The target was a STAS domain-containing protein.

Target sequence: MKIPILRLGNILLASIQVDLTDQDALEFQSDMLRMVTETDASGVVIDITALDVVDSFLAQTFNDIATMVQLLGAEVVLCGMQPAVAVTLVEMGRQLVGVETALNLDRGMEKINLRLKARQGSAPKEDRDDG

Starting binder: SEEEAARKLLLFLLIAVENNGEIGEEKPEEEEEIFNLSKRFSPKVSKKTIQRLIDETKEKLEKSEDPEERHDLKTVIRILKRAKEEAN

Here is the predicted structure of the unmutated complex.
């Protein structure tokens, strides 16, 4: 099964509605990385509200996606993570360092937009060509 | 190692508390669940190291202007203090 990845401006959005087979998870990873590269996306939001449990393969896949997306220079937010899923992901994955989380999709979109806006407002650009 | 367990404890609490609700909602049963789940990591962490995690979280709280983040960070601190009381 293929997980659709929606483009909302410079943000990519995906919602995981069902448990993924190992093959589906690897396809999602490949699709996400391709989309980030092709669209030069600034942010990625992944909604996992529908996941009650995560096995070790899916946990590793989420860690790998997050790491690769961040290496490509995009911000990542995981939203809708239930506490029992959070324990599994943290226990298994040190690669979640720097990944933001949010209560739900609405809060996740809000968080990613705030982070992107903060980059525009506080990032040092070449300050002036007045000199 | 102890440092690894400390980082996992803090990371878990930050994630789990954020996903537990909004300002103005008290969910003591969910906070208790989060505290119980944190015991996957906290017995491996000394009182001194837990205190350092508390201090780091307070520093993040000082910098925060988001009321929901501030509420969440206060909850994390409360849980860490409880874990410190149970530590050796």
């Amino acid at each position: 099964m293929k997980i659709p990845i929606l483009r909302l401006g410079n943000i990519l959005l995906a919602s995981i509605q069902v448990d993924l087979t190992d093959q589906d998870a690897l396809e999602f990873q490949s699709d996400m990385l391709r989309m980030v590269t092709e669209t030069d996306a600034s942010g990625v939001v992944i909604d996992i509200t529908a996941l009650d449990v995560v096995d070790s393969f899916l946990a590793q896949t989420f860690n790998d996606i997050a790491t690769m997306v961040q290496l490509l220079g995009a911000e990542v937010v995981l939203c809708g993570m239930q506490p029992a899923v959070a324990v599994t992901l943290v226990e298994m994955g040190r690669q979640l360092v720097g990944v933001e989380t949010a209560l739900n999709l609405d809060r996740g979109m809000e968080k990613i937009n705030l982070r992107l806006k903060a980059r525009q407002g506080s990032a040092p650009k070449e300050d002036r060509d007045d000199g | 190692s102890e440092e690894e367990a400390a980082r996992k404890l803090l990371l878990f609490l930050l994630i789990a508390v954020e996903n537990n609700g909004e300002i103005g909602e008290e969910k003591p049963e969910e906070e208790e669940e989060i505290f119980n789940l944190s015991k996957r990591f906290s017995p491996k962490v000394s009182k001194k190291t837990i205190q350092r995690l508390i201090d780091e979280t307070k520093e993040k709280l000082e910098k925060s202007e988001d009321p929901e983040e501030r509420h969440d960070l206060k909850t994390v601190i409360r849980i860490l203090k409880r874990a410190k009381e149970e530590a050796n």

Every structure and binding effect described here was predicted by computation, not measured in a laboratory.

## Step 1: A loop glycine

We began with Gly21Leu, in a binder loop where the glycine only grazed the target's Leu103. With this mutation applied, predicted binding strengthened, and the variant became the running best.

The leucine still only grazed Leu103, but its neighbors gained hydrogen bonds: binder Asn19 to target Thr101 and the Gly80 backbone, and binder Asn20 to the target's Met81 backbone. Replacing a flexible glycine may have steadied both asparagines.

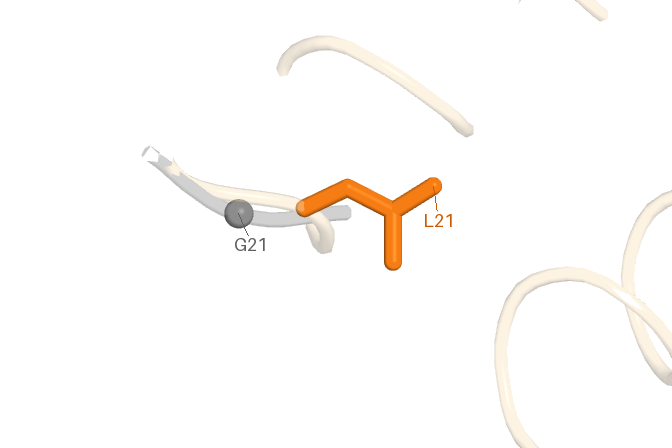
Gly21Leu, with the old side chain gray and the new one orange; target residues, blue in these close-ups, are too distant to be drawn here. These views use one predicted model apiece and draw its polar contacts as dashes; the description keeps to bonds found in a majority of the models.

## Step 2: Two glutamates

Next came Glu33Gln and Glu68Gln. In the binder's second helix, Glu33 rested against target Pro83; in its fourth, Glu68 formed a salt bridge with target Arg107. When both were made, predicted binding went down, and they were dropped.

Gln33 still met Pro83, while Gln68 had no lasting target contact. Losing the interaction with Arg107 was the likelier cause, though neither mutation was tested alone.

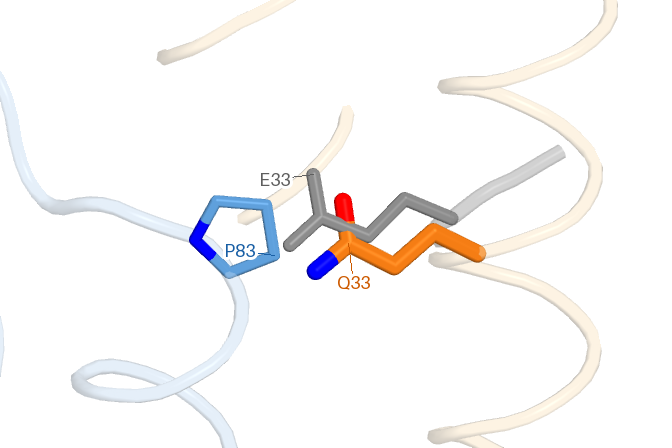
Glu33Gln beside target Pro83.

## Step 3: Positions 22 and 33

This step paired Glu22Gly with Glu33Ile. The binder's loop residue Glu22 lay against target Leu103, and Glu33 against target Pro83. The pair sharply weakened predicted affinity and was discarded.

The variant could not be placed reliably on the target. Glycine may have loosened the loop, or branched isoleucine may have fitted the helix poorly; we could not separate the two.

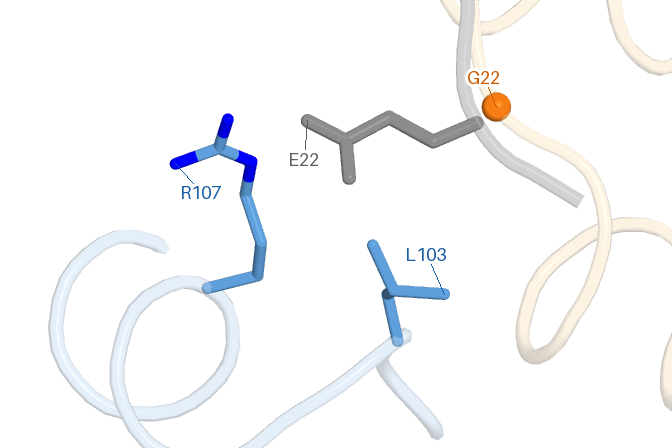
Glu22Gly, laid onto the earlier design's pose, with target Leu103 and Arg107.

## Step 4: The ring at 41

Phe41His changed a second-helix residue that covered the target's Val87, Val90 and Glu91. With histidine in place, the binder was predicted to fall far short of the running best, so phenylalanine stayed.

No dependable binding arrangement emerged. Histidine is smaller and more polar, and probably made a poor partner for the greasy valines.

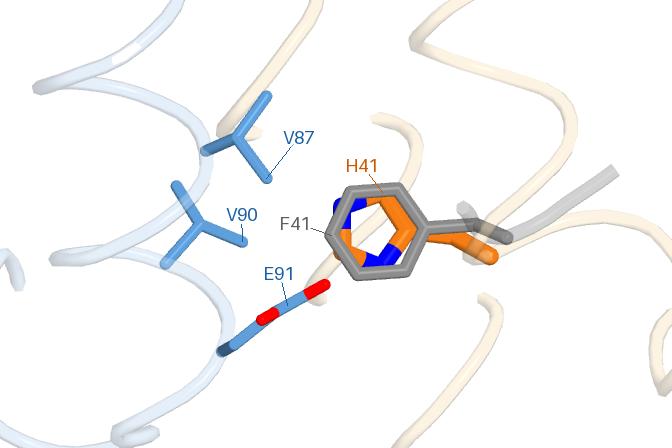
Phe41His with target Val87, Val90 and Glu91.

## Step 5: Positions 11 and 30

Then came Leu11Gln and Glu30Met. Leu11, in the binder's first helix, leaned on target Val90, while Glu30, in the second, just brushed target Pro83. Once these were applied, the computed interaction strengthened, and both entered the running best.

Gln11 kept the Val90 contact, and Met30 now settled against Pro83. A flexible, nonpolar methionine plausibly suited the proline ring better than a carboxylate, although either mutation could have contributed.

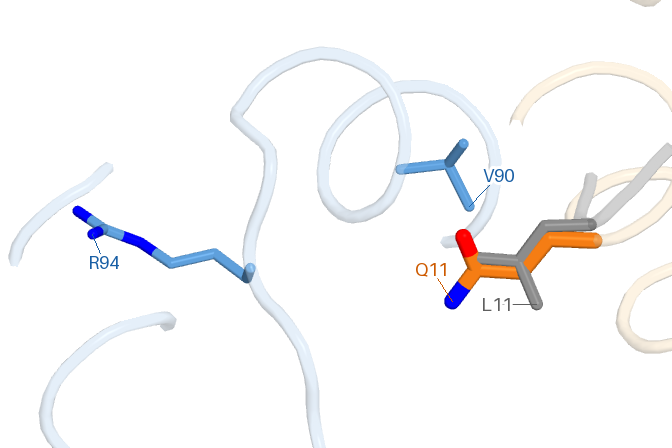
Leu11Gln with target Val90 and Arg94.

## Step 6: Positions 20 and 28

Asn20Gly came with Pro28Ala. Binder Asn20, in the first helix, hydrogen-bonded to the target's Met81 backbone and touched its Pro83; binder Pro28, in the second, made no regular target contact. Making both sent predicted binding steeply down, and neither was kept.

The variant's position on the target was uncertain. Glycine could not supply asparagine's side-chain hydrogen bond, but removing the proline might also have disturbed the binder's shape.

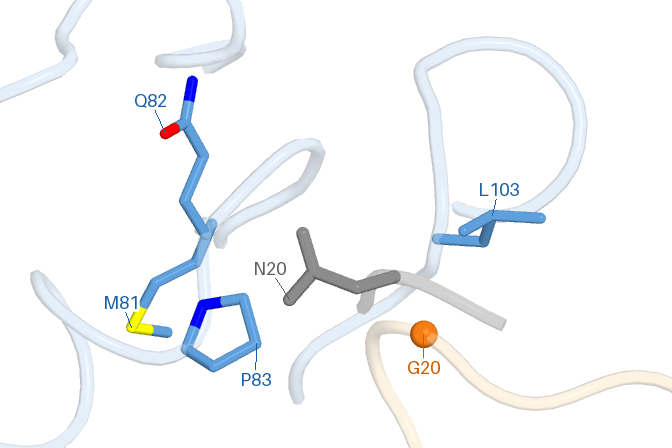
Asn20Gly with target Met81, Gln82, Pro83 and Leu103.

## Step 7: Positions 12 and 20

Here the mutations were Phe12Tyr and Asn20Thr. From the binder's first helix, Phe12 spanned target Pro83, Ala86, Val87 and Val90, while Asn20 held the target's Met81 backbone and touched Pro83. This combination lowered predicted affinity and was set aside.

Tyr12 lost Pro83, and Thr20 kept Pro83 but lost the hydrogen bond. Binder Asn19 gained packing against target Thr101 but released the Gly80 backbone, and binder Glu18 let go of target Thr101 and Ala102. The thinner hydrogen-bond network probably mattered, whichever mutation caused it.

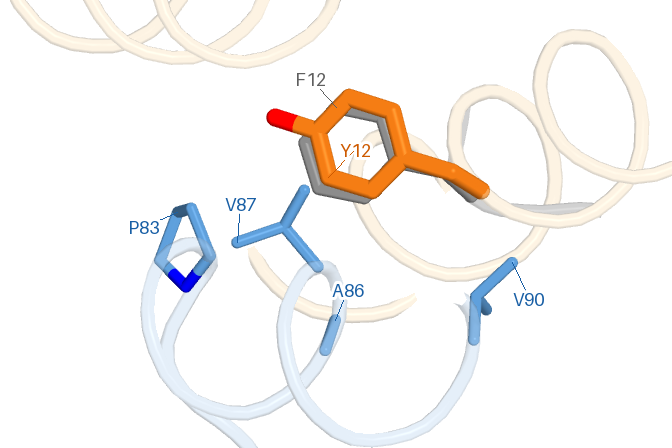
Phe12Tyr with target Pro83, Ala86, Val87 and Val90.

## Step 8: The glutamate at 18

Glu18Tyr replaced a first-helix residue that hydrogen-bonded to target Thr101, touched Ala102 and formed a salt bridge with Lys111. With tyrosine there, the modelled binder badly underperformed the running best, and Glu18 remained.

Tyr18 merely skimmed those target residues. Binder Asn19 traded its bonds to the target's Gly80 and Met81 backbone for one to the Ala102 backbone, and binder Phe12 left target Pro83. Beyond removing the charge pair, the bulky ring seemed to have displaced its neighbors.

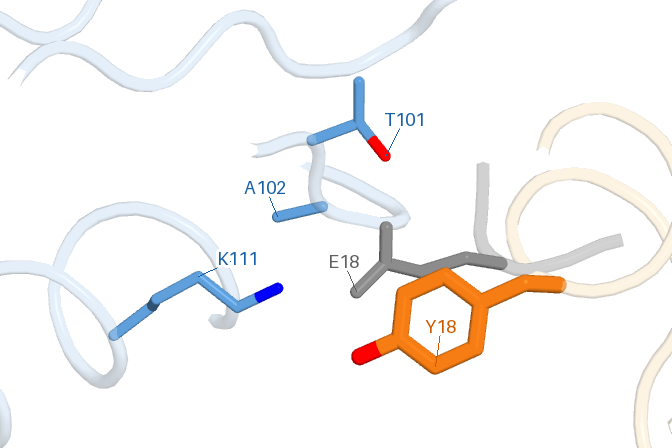
Glu18Tyr with target Thr101, Ala102 and Lys111.

## Step 9: The isoleucine at 34

Ile34Val shortened a second-helix side chain resting on target Pro83. When it was applied, predicted binding weakened, so isoleucine was retained.

Val34 still reached Pro83, but binder Phe12 no longer did. One carbon fewer may have left the packing around the proline less snug.

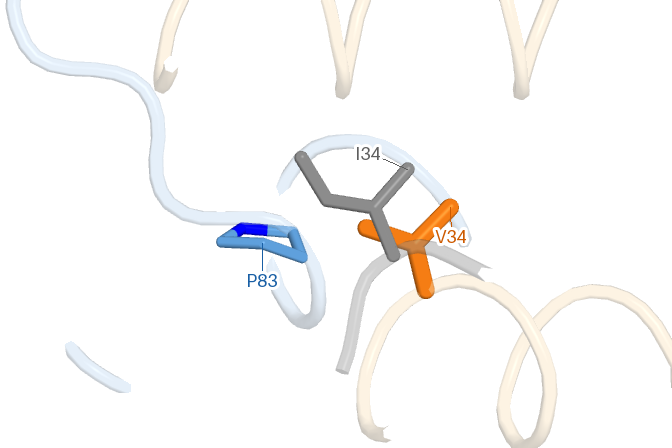
Ile34Val beside target Pro83.

## Step 10: The isoleucine at 15

Ile15Glu altered a first-helix residue in only light contact with target Met81, Ala86, Val90 and Thr101. On making this mutation, computed binding dropped a long way, and it was rejected.

The prediction gave no trustworthy placement. Those light contacts lined a largely nonpolar spot, where burying a negative charge was probably costly.

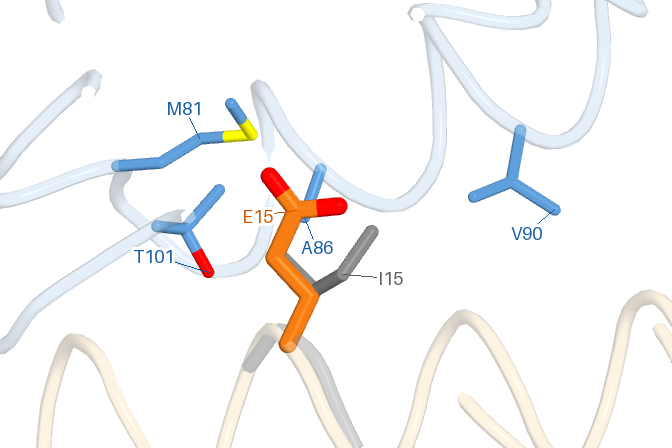
Ile15Glu, laid onto the earlier design's pose, with target Met81, Ala86, Val90 and Thr101.

## Step 11: Positions 12 and 40

Phe12Leu was combined with Arg40Tyr. Binder Phe12 covered the target's Pro83, Ala86, Val87 and Val90; Arg40, in the binder's second helix, lay along target Val87 and formed a salt bridge with Glu91. Together they greatly weakened predicted affinity and were abandoned.

There was no reliable complex to inspect. Tyrosine could not replace arginine's positive charge opposite Glu91, which made it a reasonable suspect, but leucine's share was unknown.

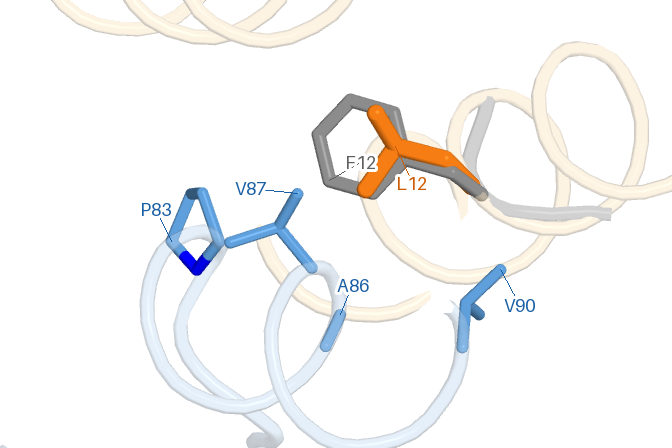
Phe12Leu, laid onto the earlier design's pose, with target Pro83, Ala86, Val87 and Val90.

## Step 12: Positions 15 and 18

Now we come to Ile15Tyr with Glu18Val. Binder Ile15 had sat loosely by target Met81, Ala86, Val90 and Thr101, while binder Glu18 engaged target Thr101, Ala102 and Lys111. With both in place, the binder was predicted to roughly match the running best, which was kept.

Tyr15 pressed against the residues isoleucine had only approached and hydrogen-bonded to the target's Leu96 backbone. Val18 lost the hydrogen bond and salt bridge, and packing shifted elsewhere. A gain at 15 may have offset a loss at 18.

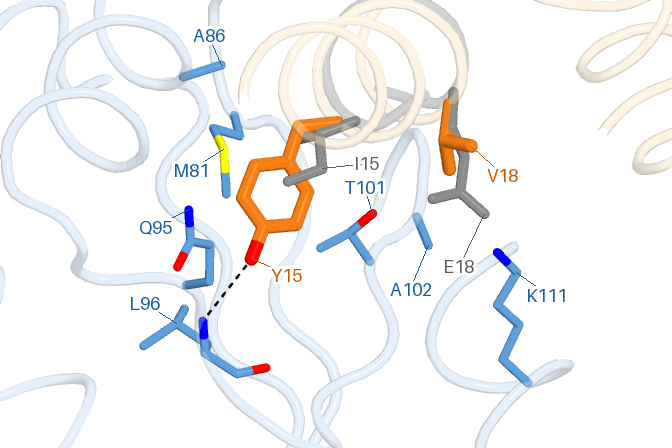
Ile15Tyr and Glu18Val with target Met81, Ala86, Gln95, Leu96, Thr101, Ala102 and Lys111.

## Step 13: The lysine at 8

Lys8Glu reversed the charge of a first-helix residue that touched target Val90 and hydrogen-bonded to the Glu91 backbone. When it was applied, predicted binding persisted about unchanged, and Lys8 stayed.

Glu8 kept Val90 but lost the hydrogen bond, which therefore seemed dispensable. Meanwhile, binder Leu37 gained target Val87 and binder Phe12 lost target Val90.

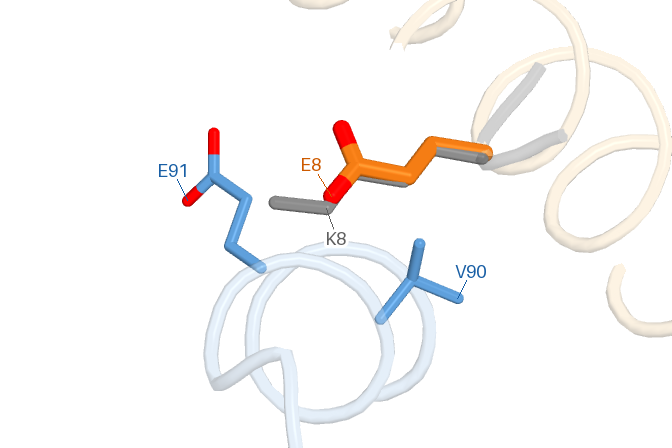
Lys8Glu with target Val90 and Glu91.

## Step 14: Positions 19 and 33

Asn19Ala was joined by Glu33Leu. Binder Asn19, in the first helix, lay against target Met81 and hydrogen-bonded to Thr101 and the backbone of Gly80 and Met81; binder Glu33 touched target Pro83. With these made, predicted binding plunged, and both were discarded.

Ala19 kept only the Met81 packing, and Leu33 hardly reached Pro83. Binder Glu18 also ended up near the like-charged target Glu100. Losing asparagine's hydrogen bonds was the likeliest explanation, though it was not isolated.

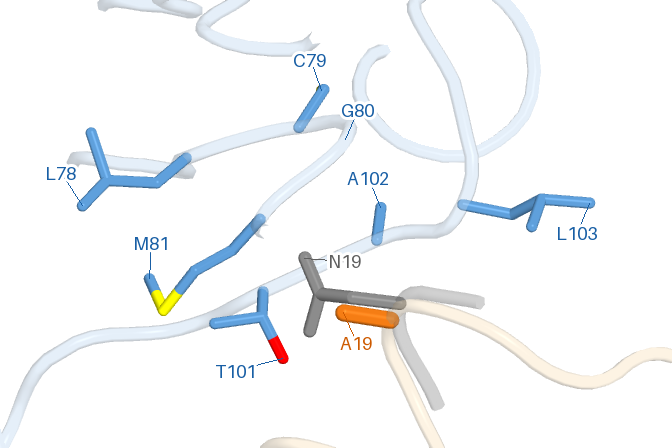
Asn19Ala with target Leu78, Cys79, Gly80, Met81, Thr101, Ala102 and Leu103.

## Step 15: Positions 11 and 34

Gln11Asn and Ile34Lys changed binder residues resting on target Val90 and Pro83, respectively. The pair cut predicted affinity severely and was not carried forward.

The binder had no convincing position on the target. Lysine brought a charge into the packing around Pro83, where even valine had scored poorly against isoleucine in the predictions, and the shorter asparagine may have struggled to reach Val90. Either could have been responsible.

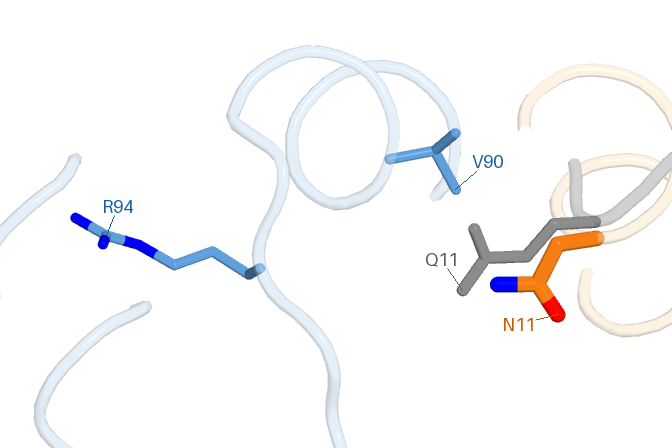
Gln11Asn, laid onto the earlier design's pose, with target Val90 and Arg94.

## Step 16: The fourth helix

Glu68Tyr and Thr75Ile both lay in the binder's fourth helix. Glu68 had its salt bridge with target Arg107, while Thr75 had no persistent target contact. With these in place, the binder was predicted to outbind the running best, and replaced it.

Tyr68 both hydrogen-bonded to Arg107 and lay against it, while Ile75 stayed clear of the target. An aromatic ring suits arginine's flat, charged end and may have offered more than the salt bridge, though Ile75 could have helped from within the binder.

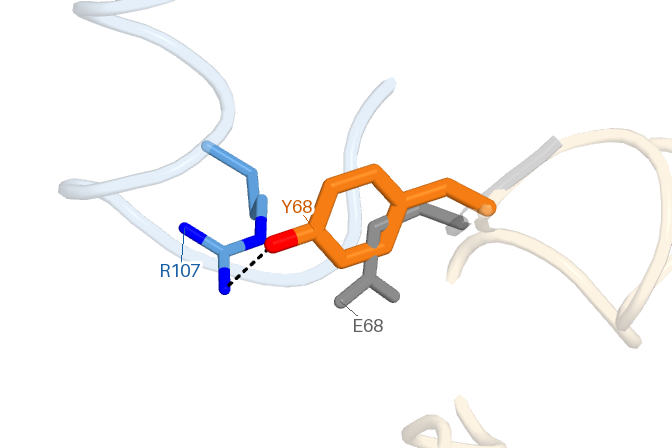
Glu68Tyr beside target Arg107.

## Step 17: Positions 19 and 30

Asn19Tyr came with Met30Pro. Binder Asn19 still hydrogen-bonded to target Gly80, Met81 and Thr101, and binder Met30 leaned on target Pro83. When both were applied, predicted binding weakened drastically, and they were dropped.

Tyr19 spread across target Gly80, Met81, Gln82, Pro83 and Leu103 without those hydrogen bonds. Binder Asn20 lost its bond to the target's Met81 backbone, and Pro30 lost steady contact. Broader packing apparently could not replace the polar network, although proline may also have strained its helix.

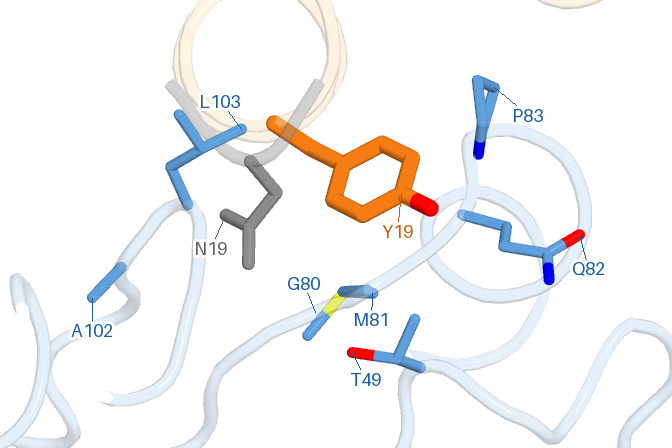
Asn19Tyr with target Thr49, Gly80, Met81, Gln82, Pro83, Ala102 and Leu103.

## Step 18: The ring at 12

Phe12Val removed the binder ring spanning target Pro83, Ala86, Val87 and Val90. On making it, predicted binding stayed about where it was, and Phe12 was retained.

Val12 reached only the valines, but binder Ile15 moved onto target Ala86 and binder Leu37 onto target Ala84, perhaps compensating. The ring thus seemed nonessential, which cast more suspicion on Asn20Thr and Arg40Tyr in the earlier pairs without clearing their partners.

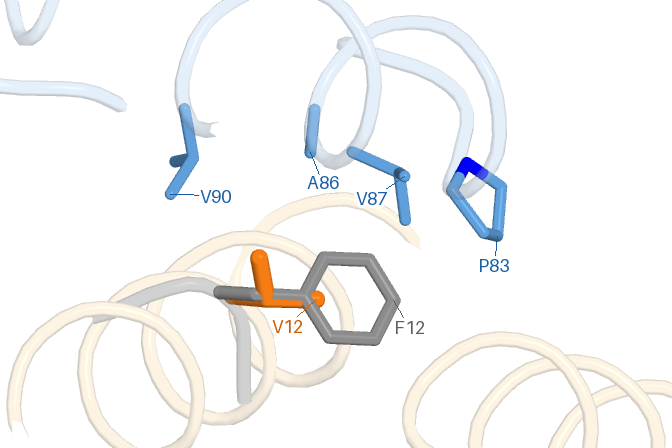
Phe12Val with target Pro83, Ala86, Val87 and Val90.

The best design overall came from step 16 and carried Leu11Gln, Gly21Leu, Glu30Met, Glu68Tyr and Thr75Ile. It was predicted to bind far better than the starting binder, with a confidently modelled interface.

Final binder: SEEEAARKLLQFLLIAVENNLEIGEEKPEMEEEIFNLSKRFSPKVSKKTIQRLIDETKEKLEKSEDPYERHDLKIVIRILKRAKEEAN

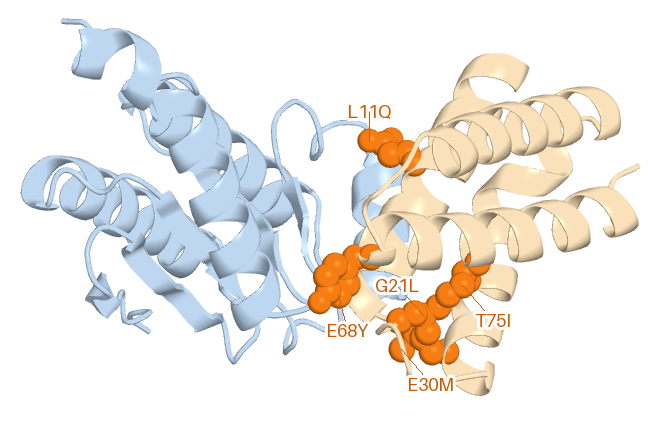
The whole final complex, with the target pale blue, the binder pale orange and side chains that differ from the start as orange spheres.

So what did this target want? The predictions favored asparagines at binder positions 19 and 20, hydrogen-bonding to the target's Gly80 and Met81 backbone and to Thr101, with leucine rather than glycine at 21. They favored nonpolar cover for target Pro83, Val87 and Val90, especially binder Ile34 and Phe41, and probably Met30. Position 12 accepted phenylalanine or valine, and position 8 tolerated a charge reversal.

Around that core, the predictions favored partners for the target's charges: binder Glu18 for Lys111, Arg40 for Glu91 and Tyr68 for Arg107, though the evidence for the latter two came from paired mutations. They argued against glutamate at 15, tyrosine at 18, and histidine at 41 or valine at 34. More tentatively, they warned against lysine at 34, glycine at 22, proline at 30, and giving up either asparagine's hydrogen bonds.